Editing a nanobody against a cytoplasmic protein from Enterococcaceae

The target is a cytoplasmic protein from Enterococcaceae, or possibly one domain of it: MEKIYADAHKYSIYNKELLKNSGLCGCFYCGAIFNYERIQSWIDGEPDQTALCPSCGIDSVIPQGSQYTLSDEFLRKMNEVWFLN

The starting nanobody is: EVQLVESGGGLVQPGRSLTLSCAASGFTVDFRHMGWYRQAPGKQRELVAAIKLDLTDYADSVKGRFTISRDNAKNSIYLQMNSLRPEDTALYYCAILLSFSLANSGDSNAPYWGQGTQVTVSS

In silico complex, binder last:
Amino acid sequence: MEKIYADAHKYSIYNKELLKNSGLCGCFYCGAIFNYERIQSWIDGEPDQTALCPSCGIDSVIPQGSQYTLSDEFLRKMNEVWFLN
Amino acid sequence: EVQLVESGGGLVQPGRSLTLSCAASGFTVDFRHMGWYRQAPGKQRELVAAIKLDLTDYADSVKGRFTISRDNAKNSIYLQMNSLRPEDTALYYCAILLSFSLANSGDSNAPYWGQGTQVTVSS
């Protein structure tokens, strides 16, 4: 598995502060790209909360990272890696 | 081919413990969203424990008694079930999950699961 997809996946938990700081968010289950402010549901946890996608409800939300561009193509690749399609 | 094979079920007396195992093949369990469902006779299937990376969660009915864990070296997940009650009698399934949220316990949240292992808690 390429390191970039493994690293991005790690941002899909405990990510409230990461997503807030990013502003731009993406869901690698349904492919939606949206602003942080659209997120309405969270899983509680320590050290931080984990976002649920406002479009599909899956906890597969990641921020824009320094090593990747949050794009339709990147989210599609993440989906292929992580959801066994 | 993705396969999940559960084992460790059996007949036990109330108050005893069991450990269920789920051996995975065709993929690695590393970082995967996985969980344990159970289905009692005549009841809907329910998600009782889930694991995603370091995050774990449990249904209220089993919290404090059940523990989900992962062993990457054996490509397996486990369910440690303590203080078993007759109400825990069910067919237990290992599954790959889409959502970690326990509110999403329908079949669409678990695109892959095994054939199950029976746990019967009876005097």

All structures and outcomes here come from computed predictions of the interface, and none has been measured.

Trial 1. S99D+Y112H changes two residues in the binder's CDR3. S99 grazes the target loop at G57, I58 and D59, while Y112 rests against target L84 and hydrogen bonds to its backbone. The variant is a far poorer predicted binder, so the start remains the incumbent, the best design so far. No reliable pose emerges. Aspartate may repel D59 and histidine may fall short of L84, but the two effects cannot be separated.

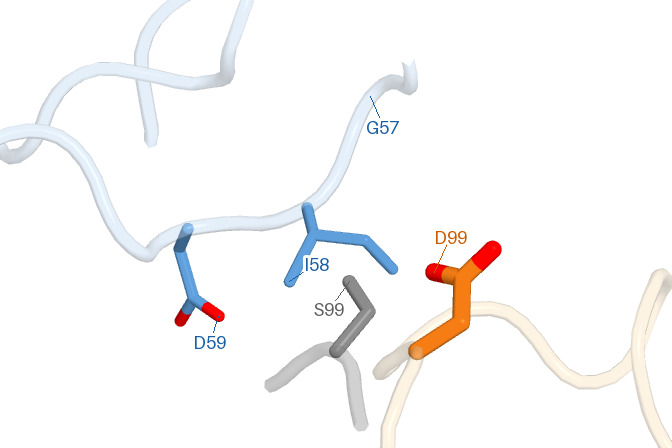
S99D beside target G57, I58 and D59, with the old side chain in gray, the new one in orange and target residues in blue. Throughout, dashed lines are the polar contacts of just the one model drawn; the text counts only contacts that most of the models share.

Trial 2. Next comes R32I+L55Y. In CDR1, R32 hydrogen bonds to the backbone of target V81 and W82 and lies against W82 and L84; in CDR2, L55 touches target Y14. By the model, this variant is less likely to bind. Its placement is uncertain, but isoleucine's side chain cannot donate arginine's hydrogen bonds, which may be part of the cost.

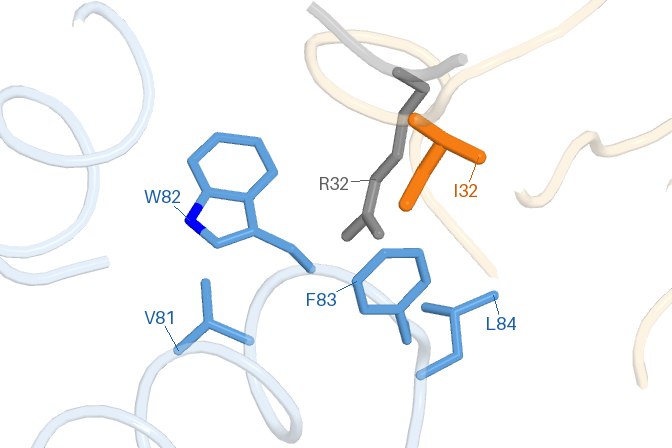
R32I with target V81, W82, F83 and L84.

Trial 3. H33N replaces a CDR1 histidine that hydrogen bonds to target H9. Predicted binding is about the same, and the incumbent stays. N33 bonds to target D59 instead, while the backbone of binder F31 picks up H9. The rearranged polar contacts appear to be worth about as much as the original one.

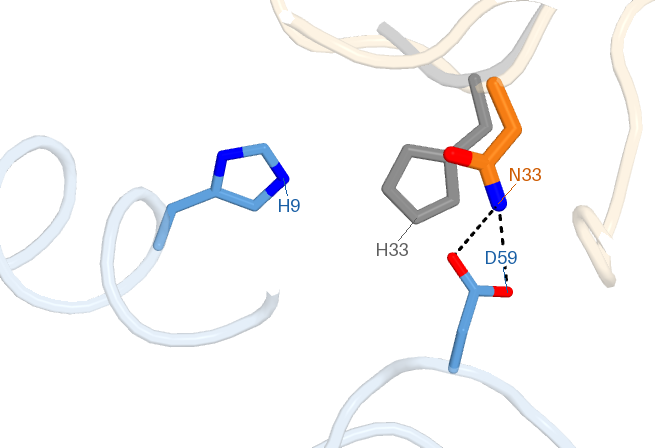
H33N with target H9 and D59.

Trial 4. D30K+S99M reverses the charge of a CDR1 residue with no steady target contact and lengthens the serine beside target G57, I58 and D59. The result is a poorer predicted binder, without a dependable pose. Methionine may crowd the target loop, although the charge reversal could also matter.

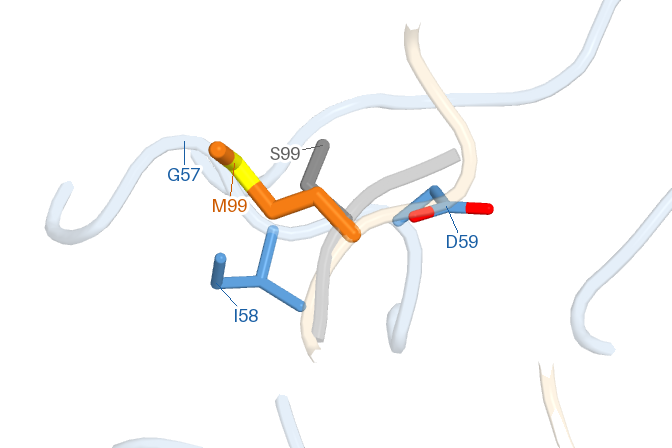
S99M laid onto the incumbent's pose, near target G57, I58 and D59.

Trial 5. S99V changes only the serine that brushes that same target loop. The model rates this variant less likely to bind and cannot place it with confidence. Valine is branched and has no hydroxyl, so the result suggests that this spot suits a very small or polar side chain.

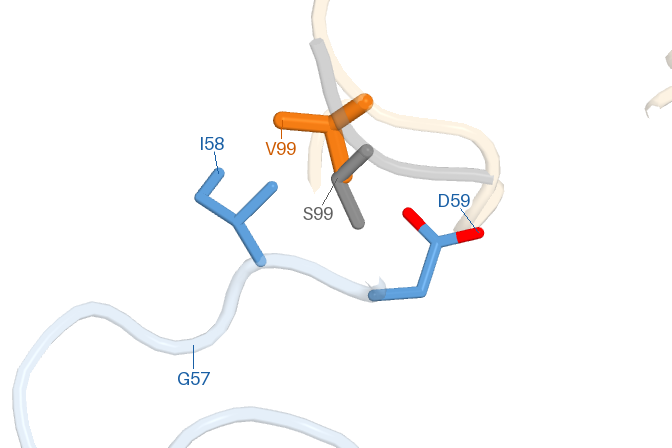
S99V next to target G57, I58 and D59.

Trial 6. L98H puts a polar ring in place of the CDR3 leucine that sits against target Y29 and F83. The variant is about as likely to bind, by the model, and is not kept. H98 retains Y29 but loses F83, which suggests that the F83 contact is dispensable.

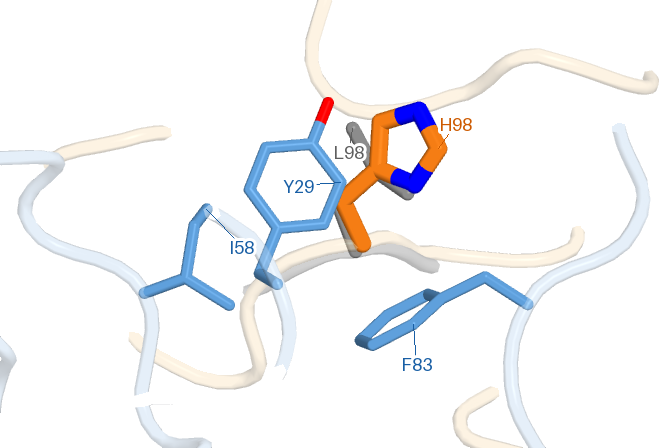
L98H with target Y29, I58 and F83.

Trial 7. H33Y+L98N alters both the histidine bonded to target H9 and the leucine touching target Y29 and F83. Together the edits make a poorer predicted binder. There is no trustworthy pose to inspect. Tyrosine may be too bulky at 33, or asparagine too small and polar for the aromatic patch facing 98.

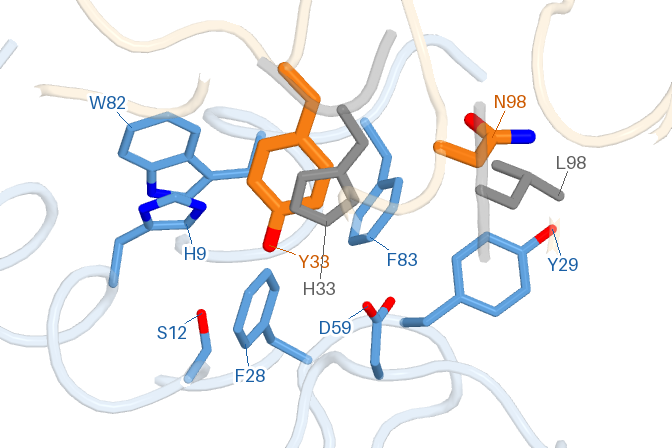
H33Y+L98N amid target residues including H9, Y29, D59 and F83.

Trial 8. K52E+L55R changes two CDR2 residues. K52 forms a salt bridge with target D59, hydrogen bonds to the S12 side chain and the backbones of S12 and D59, and leans on I13. L55 touches target Y14. This variant is far less likely to bind, by the model, and its pose is unresolved. Glutamate would face a like charge at D59, a plausible penalty, though arginine at 55 may contribute.

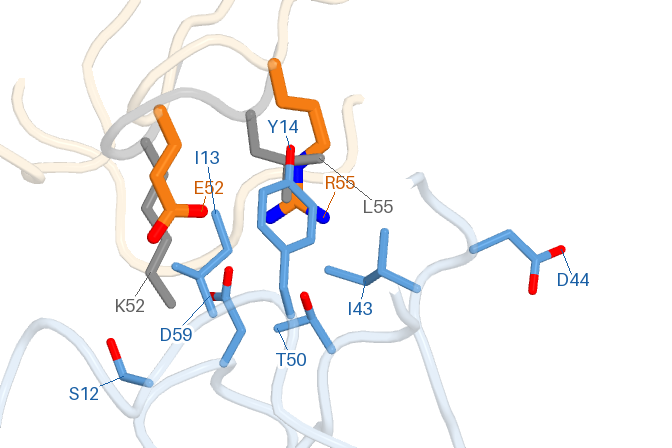
K52E+L55R with target residues including S12, I13, Y14 and D59.

Trial 9. K52N, on its own, swaps the lysine that engages target S12, I13 and D59 for a short, neutral amide. It yields a far poorer predicted binder with no convincing pose. Since no negative charge is added, simply losing the lysine's reach and positive charge seems enough to undermine the interface.

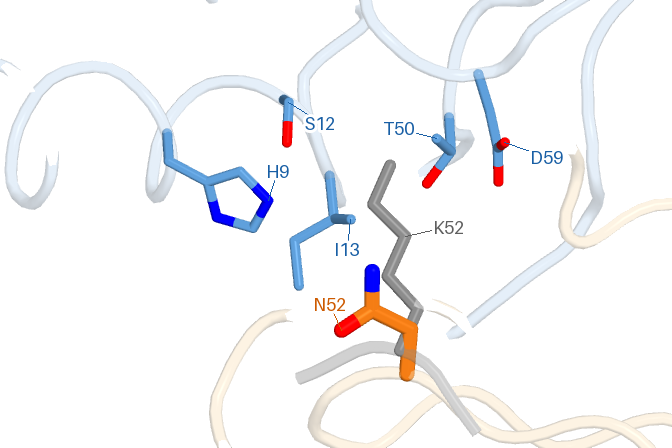
K52N with target H9, S12, I13, T50 and D59.

Trial 10. L55V shortens the binder leucine that meets target Y14 while keeping it hydrophobic. Binding becomes less likely, by the model. The pose is too uncertain to show why, but valine may lack the length to reach the tyrosine.

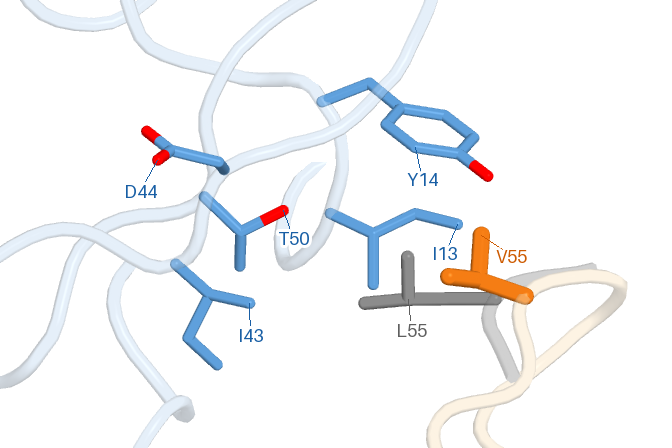
L55V laid onto the incumbent's pose, near target I13, Y14 and I43.

Trial 11. R32V+S99W shrinks the arginine that holds target V81, W82 and L84, and greatly enlarges the serine beside target G57, I58 and D59. The pair gives a far poorer predicted binder that cannot be placed reliably. Lost hydrogen bonds at 32 and crowding at 99 are both reasonable explanations.

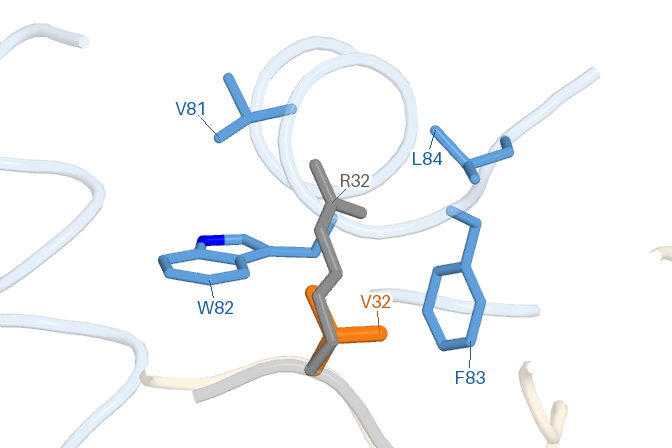
R32V beside target V81, W82, F83 and L84.

Trial 12. L53Y replaces a CDR2 leucine lying against target H9 and I13. The variant is a better predicted binder and becomes the incumbent. Y53 keeps both contacts and adds a hydrogen bond to H9, while neighboring binder D54 now touches and hydrogen bonds to target Y14. Tyrosine probably suits this partly polar surface because it offers both a broad ring and a hydroxyl.

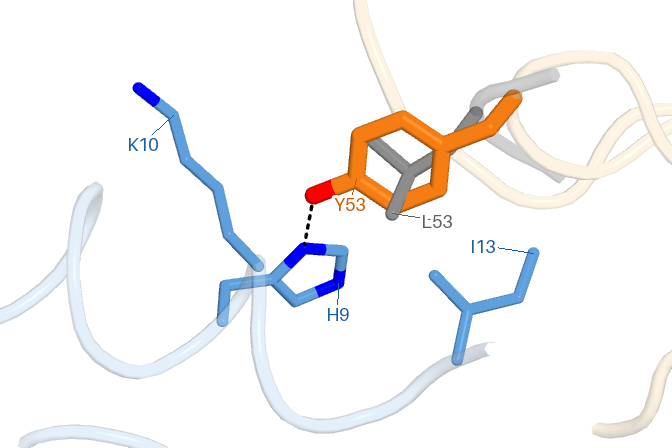
L53Y with target H9, K10 and I13.

Trial 13. H33N+L55M is made on the new incumbent, in which H33 hydrogen bonds to target D59 and L55 contacts target I13 and Y14. By the model, the variant is far more likely to bind, and both edits are carried forward. N33 and M55 have the same partners as their predecessors, so the contacts do not explain the gain. Flexible methionine may fit the hydrophobic patch more closely. H33N made little difference in trial 3, but that was on another background, so neither edit can take sole credit.

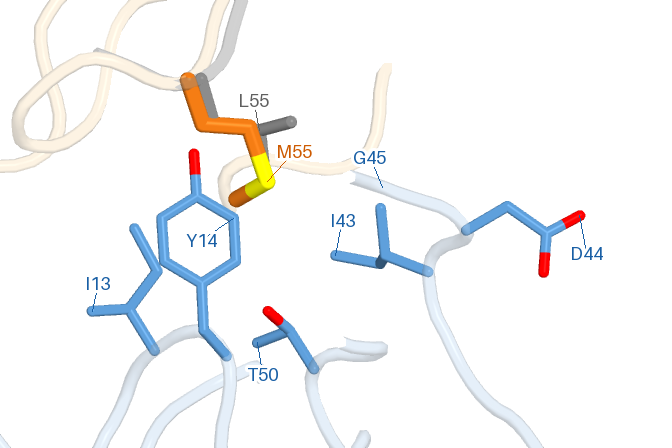
L55M among target residues including I13, Y14 and I43.

Trial 14. F27L+S99H edits a CDR1 phenylalanine that skims target L84, along with the serine that now sits against target I58. The outcome is a far poorer predicted binder. L27 has no steady contact, H99 still meets I58, and binder R32 loses its contact with L84. Looser packing around L84 could be responsible, as could the added bulk at 99.

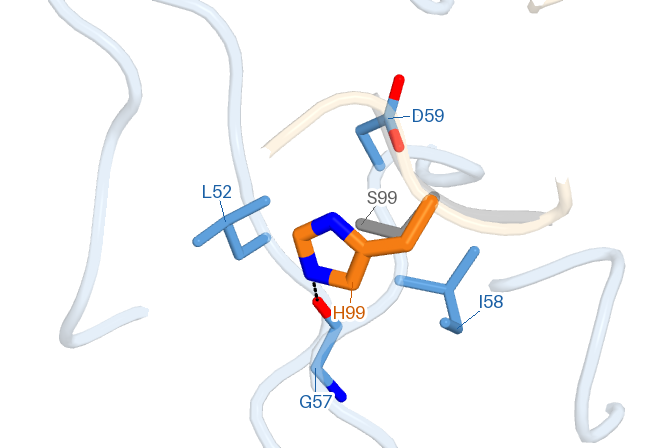
S99H with target L52, G57, I58 and D59.

Trial 15. Y53S removes the ring from a binder residue that now covers target H9, K10 and I13 and hydrogen bonds to H9 and the K10 backbone. The model finds this variant less likely to bind. S53 only grazes I13. Elsewhere, binder V2 gains a contact with target L84 and binder F31 with target K10, while binder R32 loses L84. A hydroxyl alone seems insufficient without the ring that supplies reach and surface.

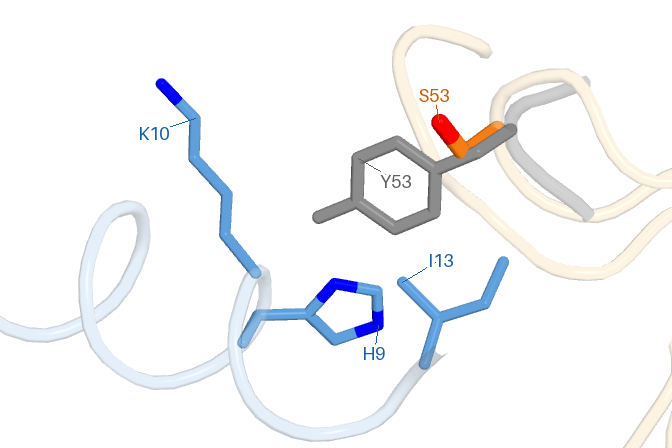
Y53S beside target H9, K10 and I13.

Trial 16. F100G+N104H changes two CDR3 residues. F100 rests on target I43 and bonds through its backbone to target D59, while N104 lightly brushes target G57. The variant is far less likely to bind, by the model. G100 keeps the backbone bond but loses I43, and H104 makes only glancing contact with target L52 and G57. The missing ring, perhaps with glycine's added flexibility, is a likely cause, though the trial does not isolate it.

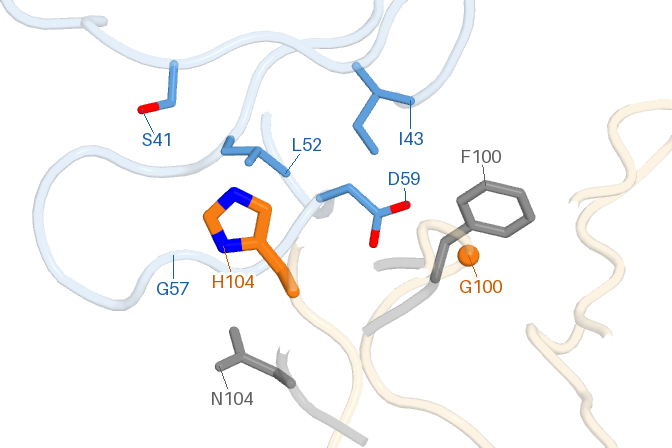
F100G+N104H with target S41, I43, L52, G57 and D59.

Trial 17. N104L makes the binder residue at the edge of target G57 hydrophobic. It is neither a better nor a poorer predicted binder to any clear degree, and the incumbent stays. L104 sits more firmly against G57, but this extra contact apparently adds little.

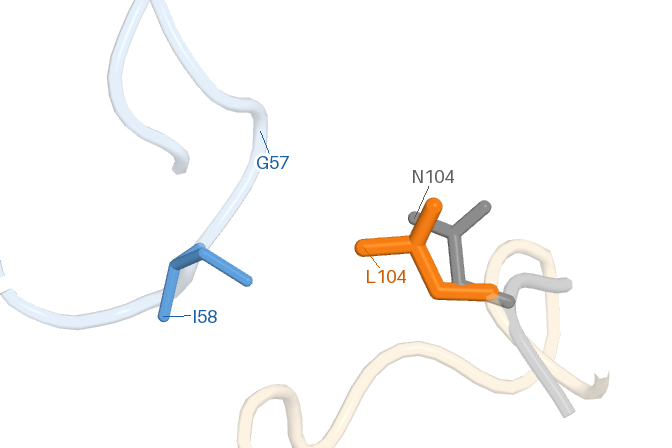
N104L next to target G57 and I58.

Trial 18. F31N+L98V replaces a CDR1 phenylalanine that by now only skims target H9, and shortens the leucine against target Y29 and F83. The variant is a better predicted binder and takes over as the incumbent. N31 still only skims H9, while V98 keeps Y29 and trades F83 for target I58. Valine may fit that spot better, or a polar residue may suit the little-used position 31; the credit cannot be divided.

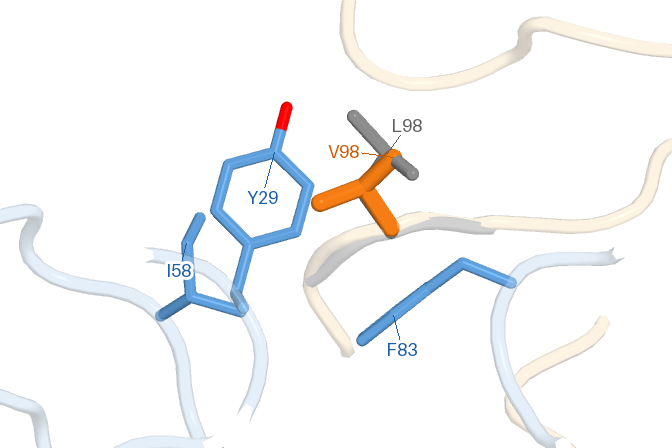
L98V with target Y29, I58 and F83.

The best design overall carries F31N+H33N+L53Y+L55M+L98V. It is a far better predicted binder than the start, and its interface is modelled with confidence.

Its sequence is: EVQLVESGGGLVQPGRSLTLSCAASGFTVDNRNMGWYRQAPGKQRELVAAIKYDMTDYADSVKGRFTISRDNAKNSIYLQMNSLRPEDTALYYCAILVSFSLANSGDSNAPYWGQGTQVTVSS

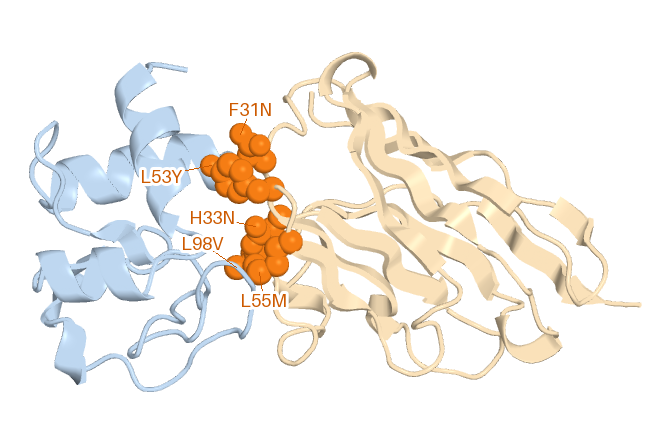
The whole final complex, with the target in pale blue, the binder in pale orange and the side chains that differ from the start as orange spheres.

For this target, the predictions favor a polar center with hydrophobic contacts around it. At that center, target D59 takes a salt bridge from binder K52 and hydrogen bonds from binder N33 and the F100 backbone. Position 52 appears to need lysine's length and positive charge, which also let it engage target S12. Position 33 accommodates a compact hydrogen-bonding residue, either asparagine or histidine.

The rest of CDR2 covers the target from H9 to Y14. Tyrosine at binder position 53 outperforms both leucine and serine in single edits, and binder D54 bonds to target Y14. Position 55 seems to want a long aliphatic side chain, and in the final model methionine reaches target I13, Y14 and I43. In CDR3, the predictions favor keeping the F100 ring against target I43. Position 98, facing target Y29, is more tolerant, with valine in the best design. Binder F27, R32 and Y112 gather around target L84, with R32 and Y112 also bonding to the target backbone. These three look worth keeping, though they, like F100, are only tested in paired edits.

The predictions argue against removing the charge at 52, shrinking 53 or 55, and enlarging S99. Every variant with a bigger residue at 99 is a poorer predicted binder, although only valine is tested alone.